Q: A tryptophan on a beta strand marks the site on this target, a putative bacterial glyoxalase/bleomycin resistance protein/dioxygenase. The binder is a nanobody.

Target: MTLQDVSHGMINWSELMTTDPARARAFYGELLGWTFEDYPSCGCQYAIVKVGERVIGGIMDMPPEALELGAPPNWGCYITVDDVDVTVDKAKALGAQAIIEPRNIPEVGRFAVIRDPQGAVISFISYGMVR

Starting nanobody: QVQLVESGGGLVQAGGSLRLSCGASGTIFIIPIMGWYRQASGKQRELVASIDIRGNIEYADSVKGRFTISRDNAKNTVYLQMNSLKPEDTAVYYCKASQAPAIHVADYWGQGTQVTVSS

Predicted complex (target, then binder):
């Protein structure tokens, strides 16, 4: 019914950033039987990925920021955390680099992106009111 | 698409109570914030109360101590308990939900439910 488990440390969303969302939908649709629902309200071209009635993630175009950083098309995920600032500070102390420092996203929460010490990219998010 | 359905409005005498409910249905993602807004005839729509997925709450000054917002995350439902109602609480009450797959927010509104408080 819902993807509402926002406990600290949970992966809450999977997302493909790609150079050709239409072709990606065709590929994964044929390969895996995925179906897709457009999400037109977000101000971007975003496809919701479904297996039956279950939502499993999304597909979008590479954002300009990712293109400028030279990122390849990639599947990523979002990890829910209690406090994005504390998590990013701890990540840096453990050898990570911030790619996007913690920032507020109105009506959503607070968000950051890091590169772990081995070079993998991961997003952190805390949902809810921001101060 | 998400659909918000309000219920619980009606006519009540001053000093009375009403409980509004709003359920979200359709393709549901994380809903960081749900809330209630109201619009009295000839007035701008105003926030009454909002509650986030972690239980943080904001109330309009005019309703503090009289109204209580709560939400059931498992049911994607938000409630507004309205006590000690006054004629100035008369308005159409709208449910609002912010839905966010990842960070890609979209706002949804219900159709509104009339609350009328008679003297």
């Amino acid at each position: 019914m819902t993807l509402q488990d926002v406990s600290h440390g949970m992966i809450n969303w999977s997302e493909l950033m790609t150079t050709d969302p239409a072709r990606a939908r065709a590929f994964y649709g044929e390969l895996l039987g995925w179906t897709f629902e457009d999400y037109p309200s977000c101000g971007c071209q975003y496809a919701i990925v479904k297996v039956g009635e279950r939502v499993i993630g999304g597909i979008m175009d590479m954002p300009p920021e990712a293109l400028e950083l030279g990122a390849p098309p990639n599947w990523g995920c979002y990890i829910t955390v209690d406090d994005v600032d504390v998590t990013v500070d701890k990540a840096k102390a453990l050898g990570a680099q911030a790619i996007i420092e913690p920032r507020n996203i109105p009506e959503v929460g607070r968000f950051a992106v890091i590169r772990d010490p081995q070079g993998a990219v991961i997003s952190f998010i805390s949902y809810g009111m921001v101060r | 698409q998400v659909q918000l359905v309000e219920s619980g409005g009606g006519l009540v005498q001053a000093g009375g109570s009403l409980r509004l409910s709003c359920g979200a249905s359709g393709t549901i993602f994380i809903i960081p914030i749900m809330g209630w807004y109201r619009q009295a005839s000839g007035k701008q729509r105003e926030l009454v109360a909002s509650i986030d997925i972690r239980g943080n709450i904001e109330y309009a000054d005019s309703v503090k101590g009289r109204f209580t917002i709560s939400r059931d995350n498992a049911k994607n439902t938000v409630y507004l308990q309205m006590n000690s109602l006054k004629p100035e609480d008369t308005a159409v009450y709208y449910c609002k939900a912010s839905q966010a797959p990842a960070i890609h927010v979209a706002d949804y509104w219900g159709q509104g439910t009339q609350v009328t408080v008679s003297s």

How are its mutants judged?

A: Structures and outcomes are computed, not measured: each effect comes from comparing predicted interfaces. Every mutant is built on and compared with the reference, the best design so far. Numbering runs sequentially along each chain, with no antibody scheme.

Q: What does I33L/I103F do, in CDR1 and CDR3?

A: It is predicted to destabilize the complex greatly. In the reference, Ile33 lies against the target's Glu107, Gly128 and Met129, and Ile103 against its Ile105 and Phe111. The mutant cannot be placed reliably, so its contacts offer no explanation.

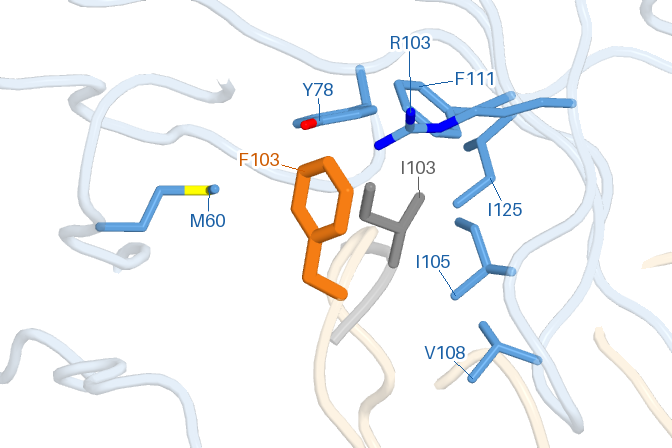
I103F near target Tyr78, Ile105 and Phe111, with the old side chain gray, the new one orange and target residues blue. Here and below, any dashes link polar atoms that lie close in one sampled model; the text follows the consensus of the predictions, so the two can differ.

Q: And D52E/E58R, in CDR2?

A: The calculation strongly disfavors it. Asp52 normally hydrogen-bonds to the backbone of target Met129, which Glu58 only grazes. A longer acid may fit that spot poorly, but no dependable binding geometry emerges to show it.

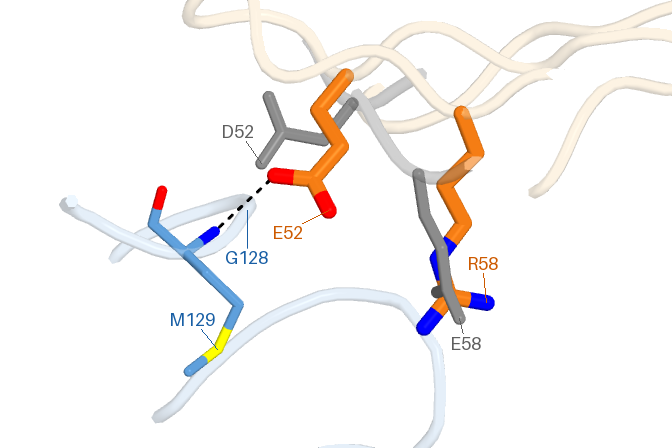
D52E/E58R beside target Gly128 and Met129.

Q: What about P32V/P101V/A102G?

A: The modelled interaction gets stronger, and this becomes the reference. In CDR1, Val32 keeps proline's contacts with target Val108 and Tyr127 and adds Gly128. In CDR3, Val101 stays against the target's Trp13, Tyr39 and Tyr46 but leaves Ile48. Gly102 gives up alanine's packing on target Trp13 and Tyr78 while keeping the backbone hydrogen bond to Tyr127. Added flexibility may let the loops settle, though no single mutation can be credited.

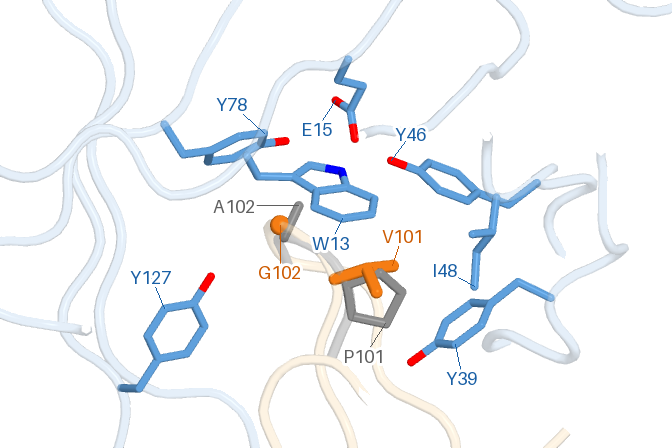
A102G and P101V among target Trp13, Tyr39, Tyr46 and Tyr127.

Q: How does I30Y/S50A/G102T fare?

A: A large destabilization is predicted. Tyr30 adds target Gln4 and Asn12 to isoleucine's contacts, and position 50 stays peripheral. Thr102 presses on target Trp13 and Tyr78 in place of glycine's bond to Tyr127, while the binder's His104 loses its hydrogen bonds to target Glu15 and Tyr39. A branched side chain at 102 may push CDR3 out of position.

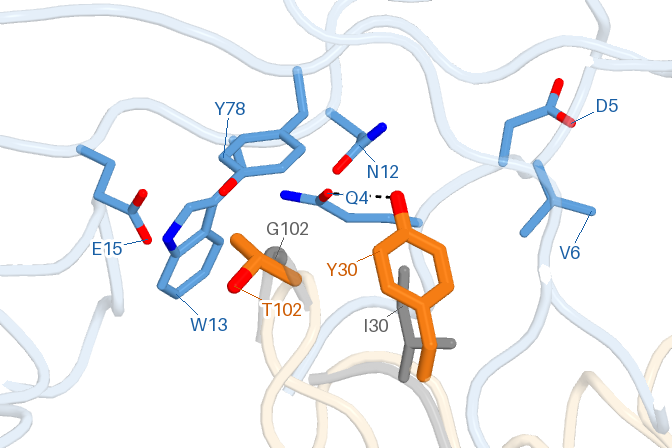
I30Y and G102T near target Gln4, Asn12, Trp13 and Tyr78.

Q: And I33F/I51V/I103L?

A: The modelled interaction gets much weaker. Phe33 and Val51 both lose touch with target Met129. Leu103 keeps target Tyr78 and Phe111 but misses Ile105, and the binder's Gly102 loses its bond to target Tyr127. All three remain hydrophobic, which suggests that shape matters too.

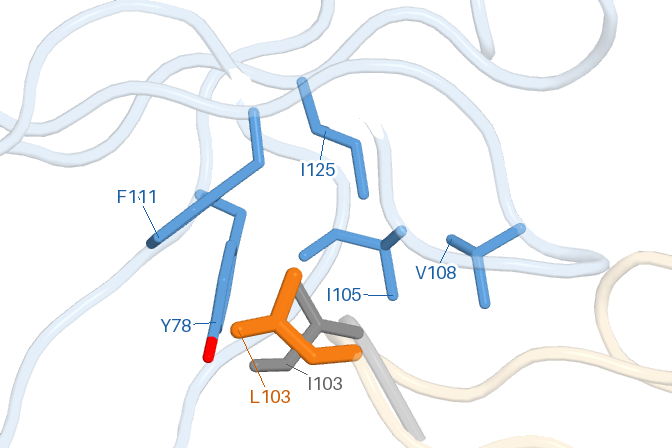
I103L beside target Tyr78, Ile105 and Phe111.

Q: What happens with F29L/I33L/Y108Q?

A: It is disfavored by the calculation. Leu29 stays on target Trp13 and trades Asn12 for Tyr39, Ile48 and Val55. However, Leu33 slips off target Glu107 and Met129, and the binder's Gln108 abandons tyrosine's contact with target Pro40. The losses apparently outweigh the new packing.

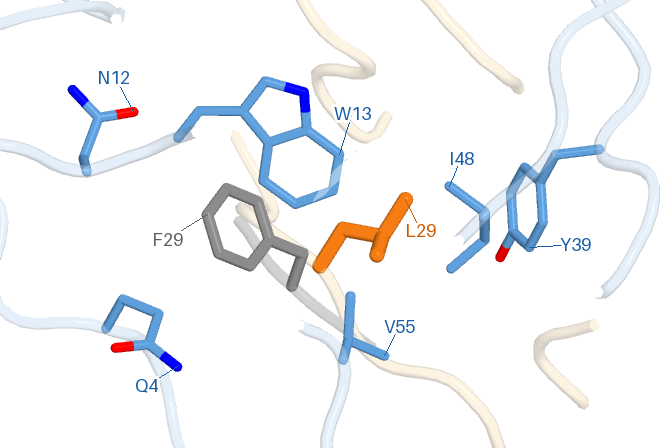
F29L near target Trp13, Tyr39, Ile48 and Val55.

Q: How about T27V/D52Y/G102R, one in each CDR?

A: This is predicted to be highly destabilizing. Valine lacks the hydroxyl that Thr27 offers target Glu37, tyrosine replaces the small acid beside target Met129, and arginine puts a long, charged chain where glycine sits by target Tyr127. Any could contribute, as the mutant's placement is too uncertain to interpret.

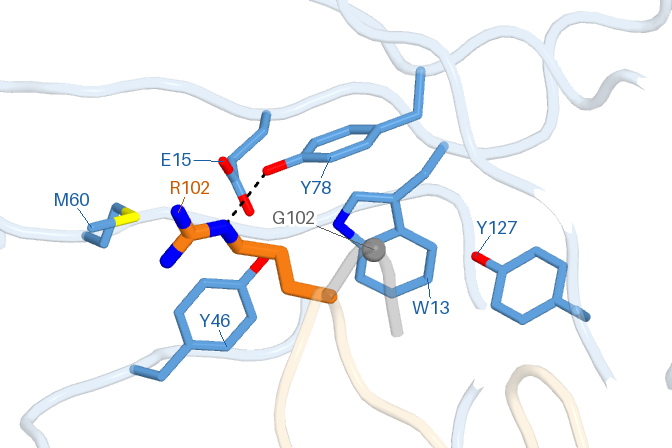
G102R among target Trp13, Glu15, Tyr78 and Tyr127.

Q: And T27L/Q99W?

A: The calculation disfavors it heavily. Leucine cannot reproduce Thr27's side-chain hydrogen bond to target Glu37. Gln99 in CDR3 bonds to target Tyr39 through its backbone, which tryptophan's bulk might displace. With no reliable model of this complex, both explanations are tentative.

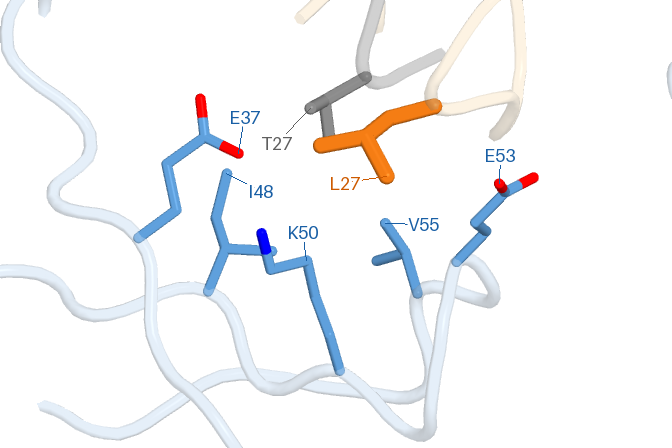
T27L near target Glu37, Ile48 and Val55.

Q: What does T27L/D52E/K96P give?

A: A much weaker modelled interaction. Leu27 trades target Glu37 for Val55. Glu52 keeps the bond to the backbone of target Met129 but loses aspartate's packing there and on Gly128. Pro96 removes lysine's salt bridge to target Glu107 and may also distort the base of CDR3.

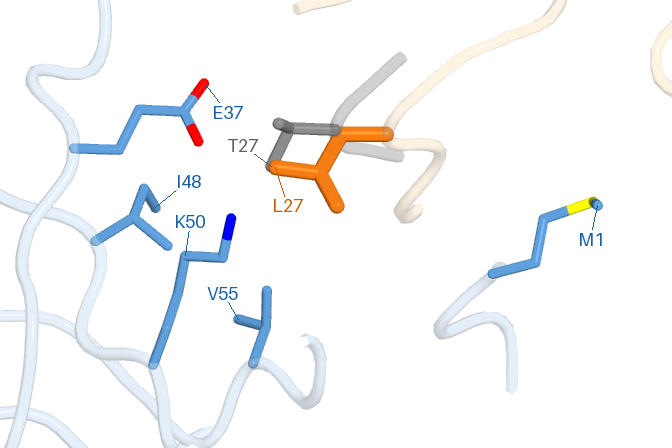
T27L beside target Glu37, Lys50 and Val55.

Q: What about I33L/N56Y/D107E?

A: Predicted stability is about unchanged, so the reference stays. Leu33 keeps target Glu107 but loses Met129, which Tyr56 now leans on in CDR2, perhaps compensating. The binder's new Glu107, like the aspartate before it, leaves a negative charge close to the target's own Glu107.

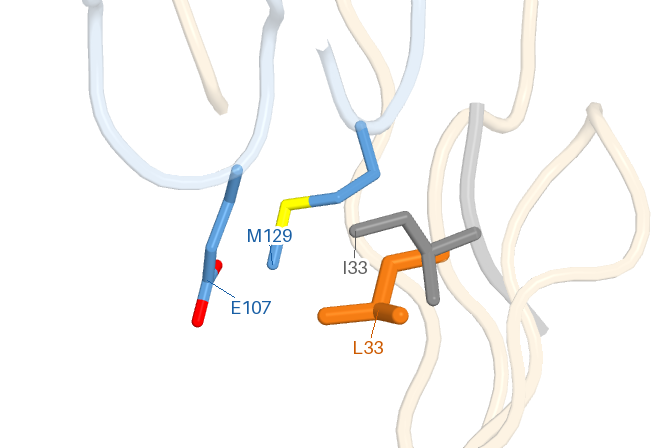
I33L with target Glu107 and Met129.

Q: And V105P/D107L, both in CDR3?

A: It is predicted to stabilize the complex and becomes the reference. Pro105 keeps valine's contact with target Val108, though not its backbone hydrogen bond to Ser41. Leu107 packs against target Glu107 where aspartate placed a like charge, and the binder's Ser98 gains a bond to that glutamate's backbone. Relief of repulsion and a stiffer loop are both plausible causes.

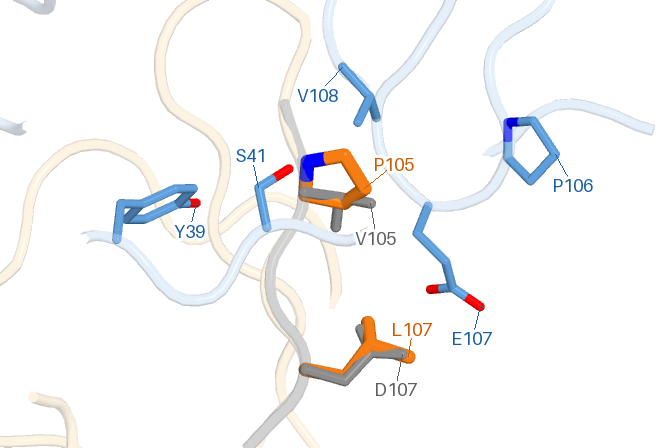
V105P/D107L near target Ser41, Glu107 and Val108.

Q: How does V32F/I53L/L107K compare?

A: It is strongly disfavored by the calculation, even though Lys107 forms a salt bridge with target Glu107. Phe32 shifts from target Gly128 to Glu107, and Leu53 in CDR2 keeps target Val6 but loses Tyr127. A poorer fit around that tyrosine may outweigh the charge pair.

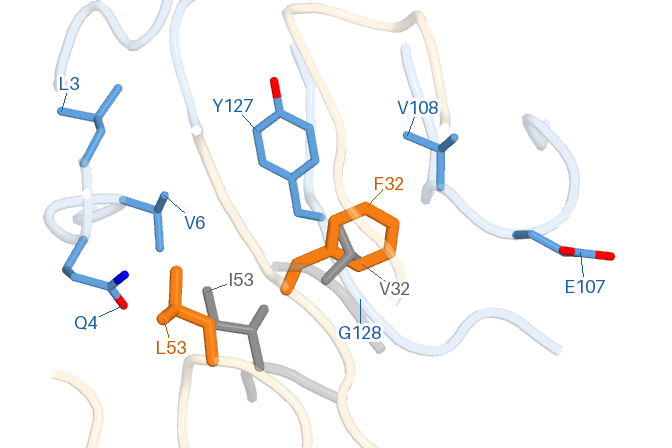
V32F and I53L near target Val6, Glu107, Tyr127 and Gly128.

Q: And F29P/I30P, in CDR1?

A: The modelled interaction gets weaker. The prolines retain the contacts with target Trp13 and Tyr127, and add Val55 and Val6. Elsewhere, backbone hydrogen bonds disappear between Gln1 and target Glu37, and between Gln99 and target Tyr39. Adjacent prolines may constrain the loop enough to shift its neighbors.

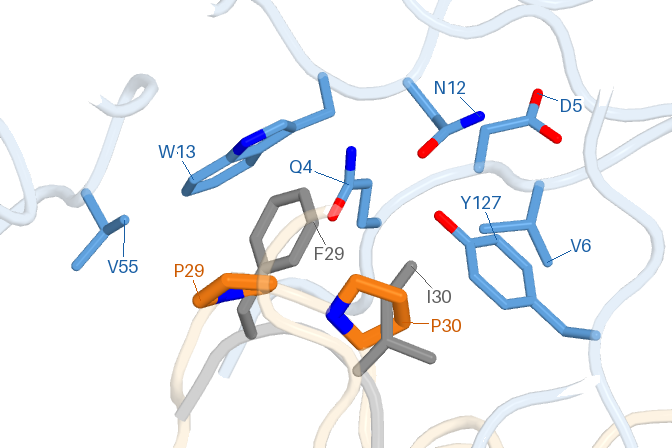
F29P/I30P near target Val6, Trp13, Val55 and Tyr127.

Q: What about I30V/D52G/I103F?

A: The prediction is a far less stable complex. Val30 keeps target Tyr127 and adds Val6, while Phe103 meets the same target residues as isoleucine: Tyr78, Ile105 and Phe111. Gly52 loses all of aspartate's contacts with target Gly128 and Met129, making it the likeliest cause, though a cost from the other mutations is possible.

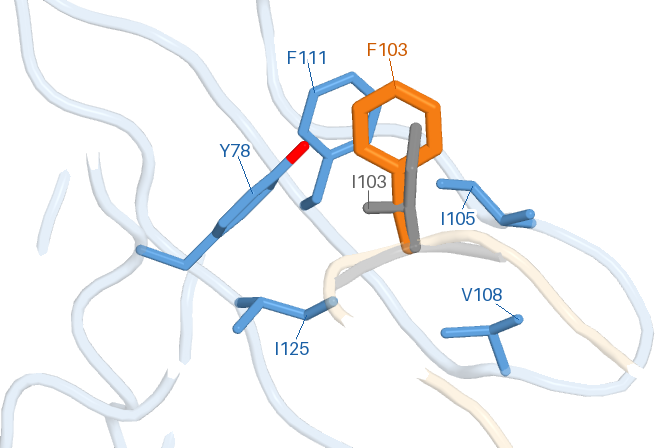
I103F against target Tyr78, Ile105 and Phe111.

Q: And S50D/I53V, in CDR2?

A: The calculation shows no real preference, and the reference stands. Asp50, like serine, only brushes target Met129. Val53 loses target Val6 but holds Tyr127, suggesting that the tyrosine is the more important partner.

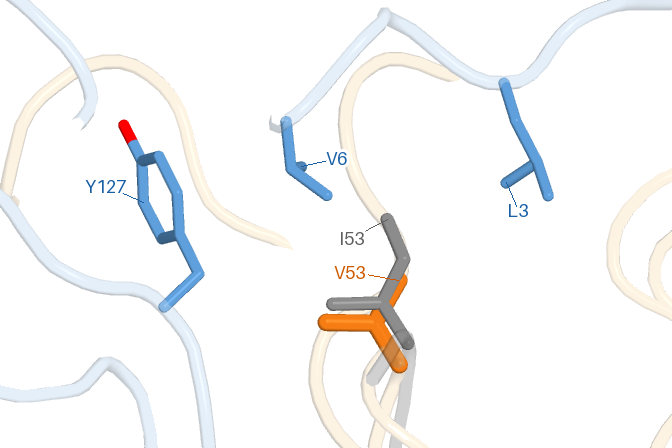
I53V beside target Val6 and Tyr127.

Q: What does V32P/I57T do?

A: The modelled interaction stays about the same, so neither mutation is kept. The restored Pro32 touches target Val108 and Tyr127, leaving Gly128 to the binder's Ile33, and Thr57 just reaches target Met129. This hints that the earlier gain from P32V/P101V/A102G came mainly from CDR3.

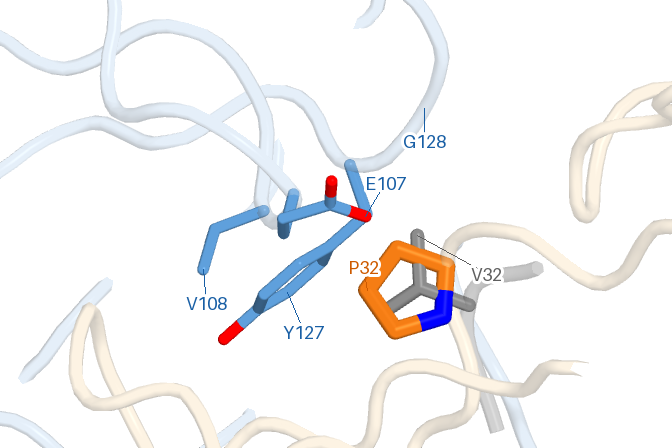
V32P near target Val108, Tyr127 and Gly128.

Q: How about D52V/H104N?

A: It is predicted to destabilize the complex severely. Val52 still touches target Gly128 but cannot make aspartate's bond to Met129. His104 hydrogen-bonds to target Glu15 and Tyr39 and rests its ring on Tyr46 and Met60, whereas the smaller Asn104 merely packs on Tyr39. Either loss could be costly.

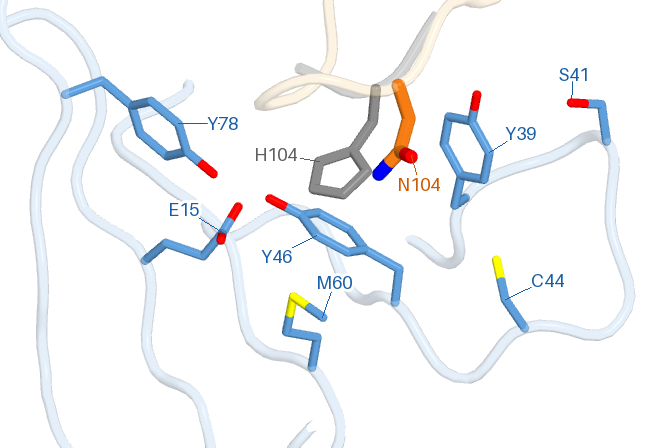
H104N among target Glu15, Tyr39, Tyr46 and Met60.

Q: And F29L/I51P/I53F?

A: The calculation disfavors it by a wide margin. Leu29 keeps target Trp13 and adds Val55, but Pro51 loses a faint contact with target Met129, and Phe53 leaves target Val6 and Tyr127 for glancing contacts. The binder's Val32 also comes off that tyrosine. Proline and a bulky ring may together reshape CDR2.

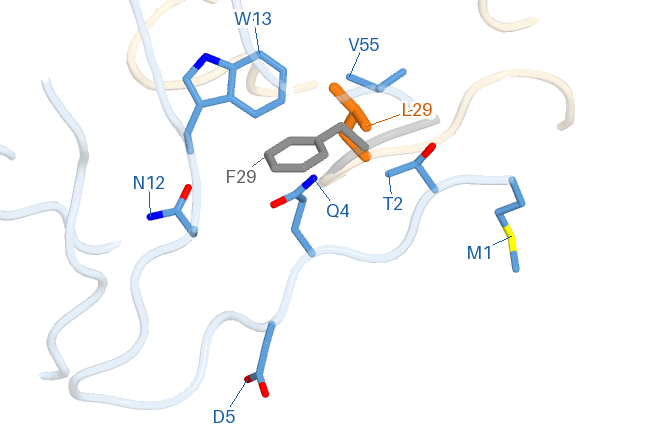
F29L near target Asn12, Trp13 and Val55.

Q: Which design is best overall?

A: The one carrying P32V/P101V/A102G and V105P/D107L. Its interface is confidently predicted, and its modelled interaction is much stronger than at the start, though real binding is unknown.

Final nanobody: QVQLVESGGGLVQAGGSLRLSCGASGTIFIIVIMGWYRQASGKQRELVASIDIRGNIEYADSVKGRFTISRDNAKNTVYLQMNSLKPEDTAVYYCKASQAVGIHPALYWGQGTQVTVSS

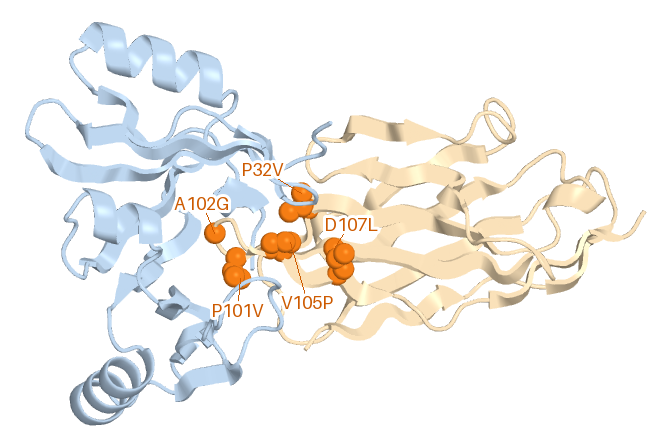
The final complex, with the target pale blue, the binder pale orange and side chains that differ from the start as orange spheres.

Q: What does this target want from a binder?

A: The predictions favor a CDR3 fitted closely to the aromatic surface around target Trp13. That means a compact hydrophobic residue at binder position 101, glycine at 102, isoleucine at 103 against target Tyr78, Ile105 and Phe111, and histidine at 104 to reach target Glu15. Beside target Glu107, they favor the binder's Lys96 as a charge partner, and Leu107, together with Pro105, over an acid.

Around target Tyr127, they favor modest hydrophobic side chains: valine or proline at binder position 32, and isoleucine or valine at 53. The binder's Asp52 holds the backbone of target Met129, and every mutant replacing it is strongly disfavored.

Mutations always come in groups here, so single-position lessons are inferences. With that caution, the predictions argue against bulk at 32, 53 or 102, prolines at both 29 and 30, and trading established hydrogen bonds for extra hydrophobic contact.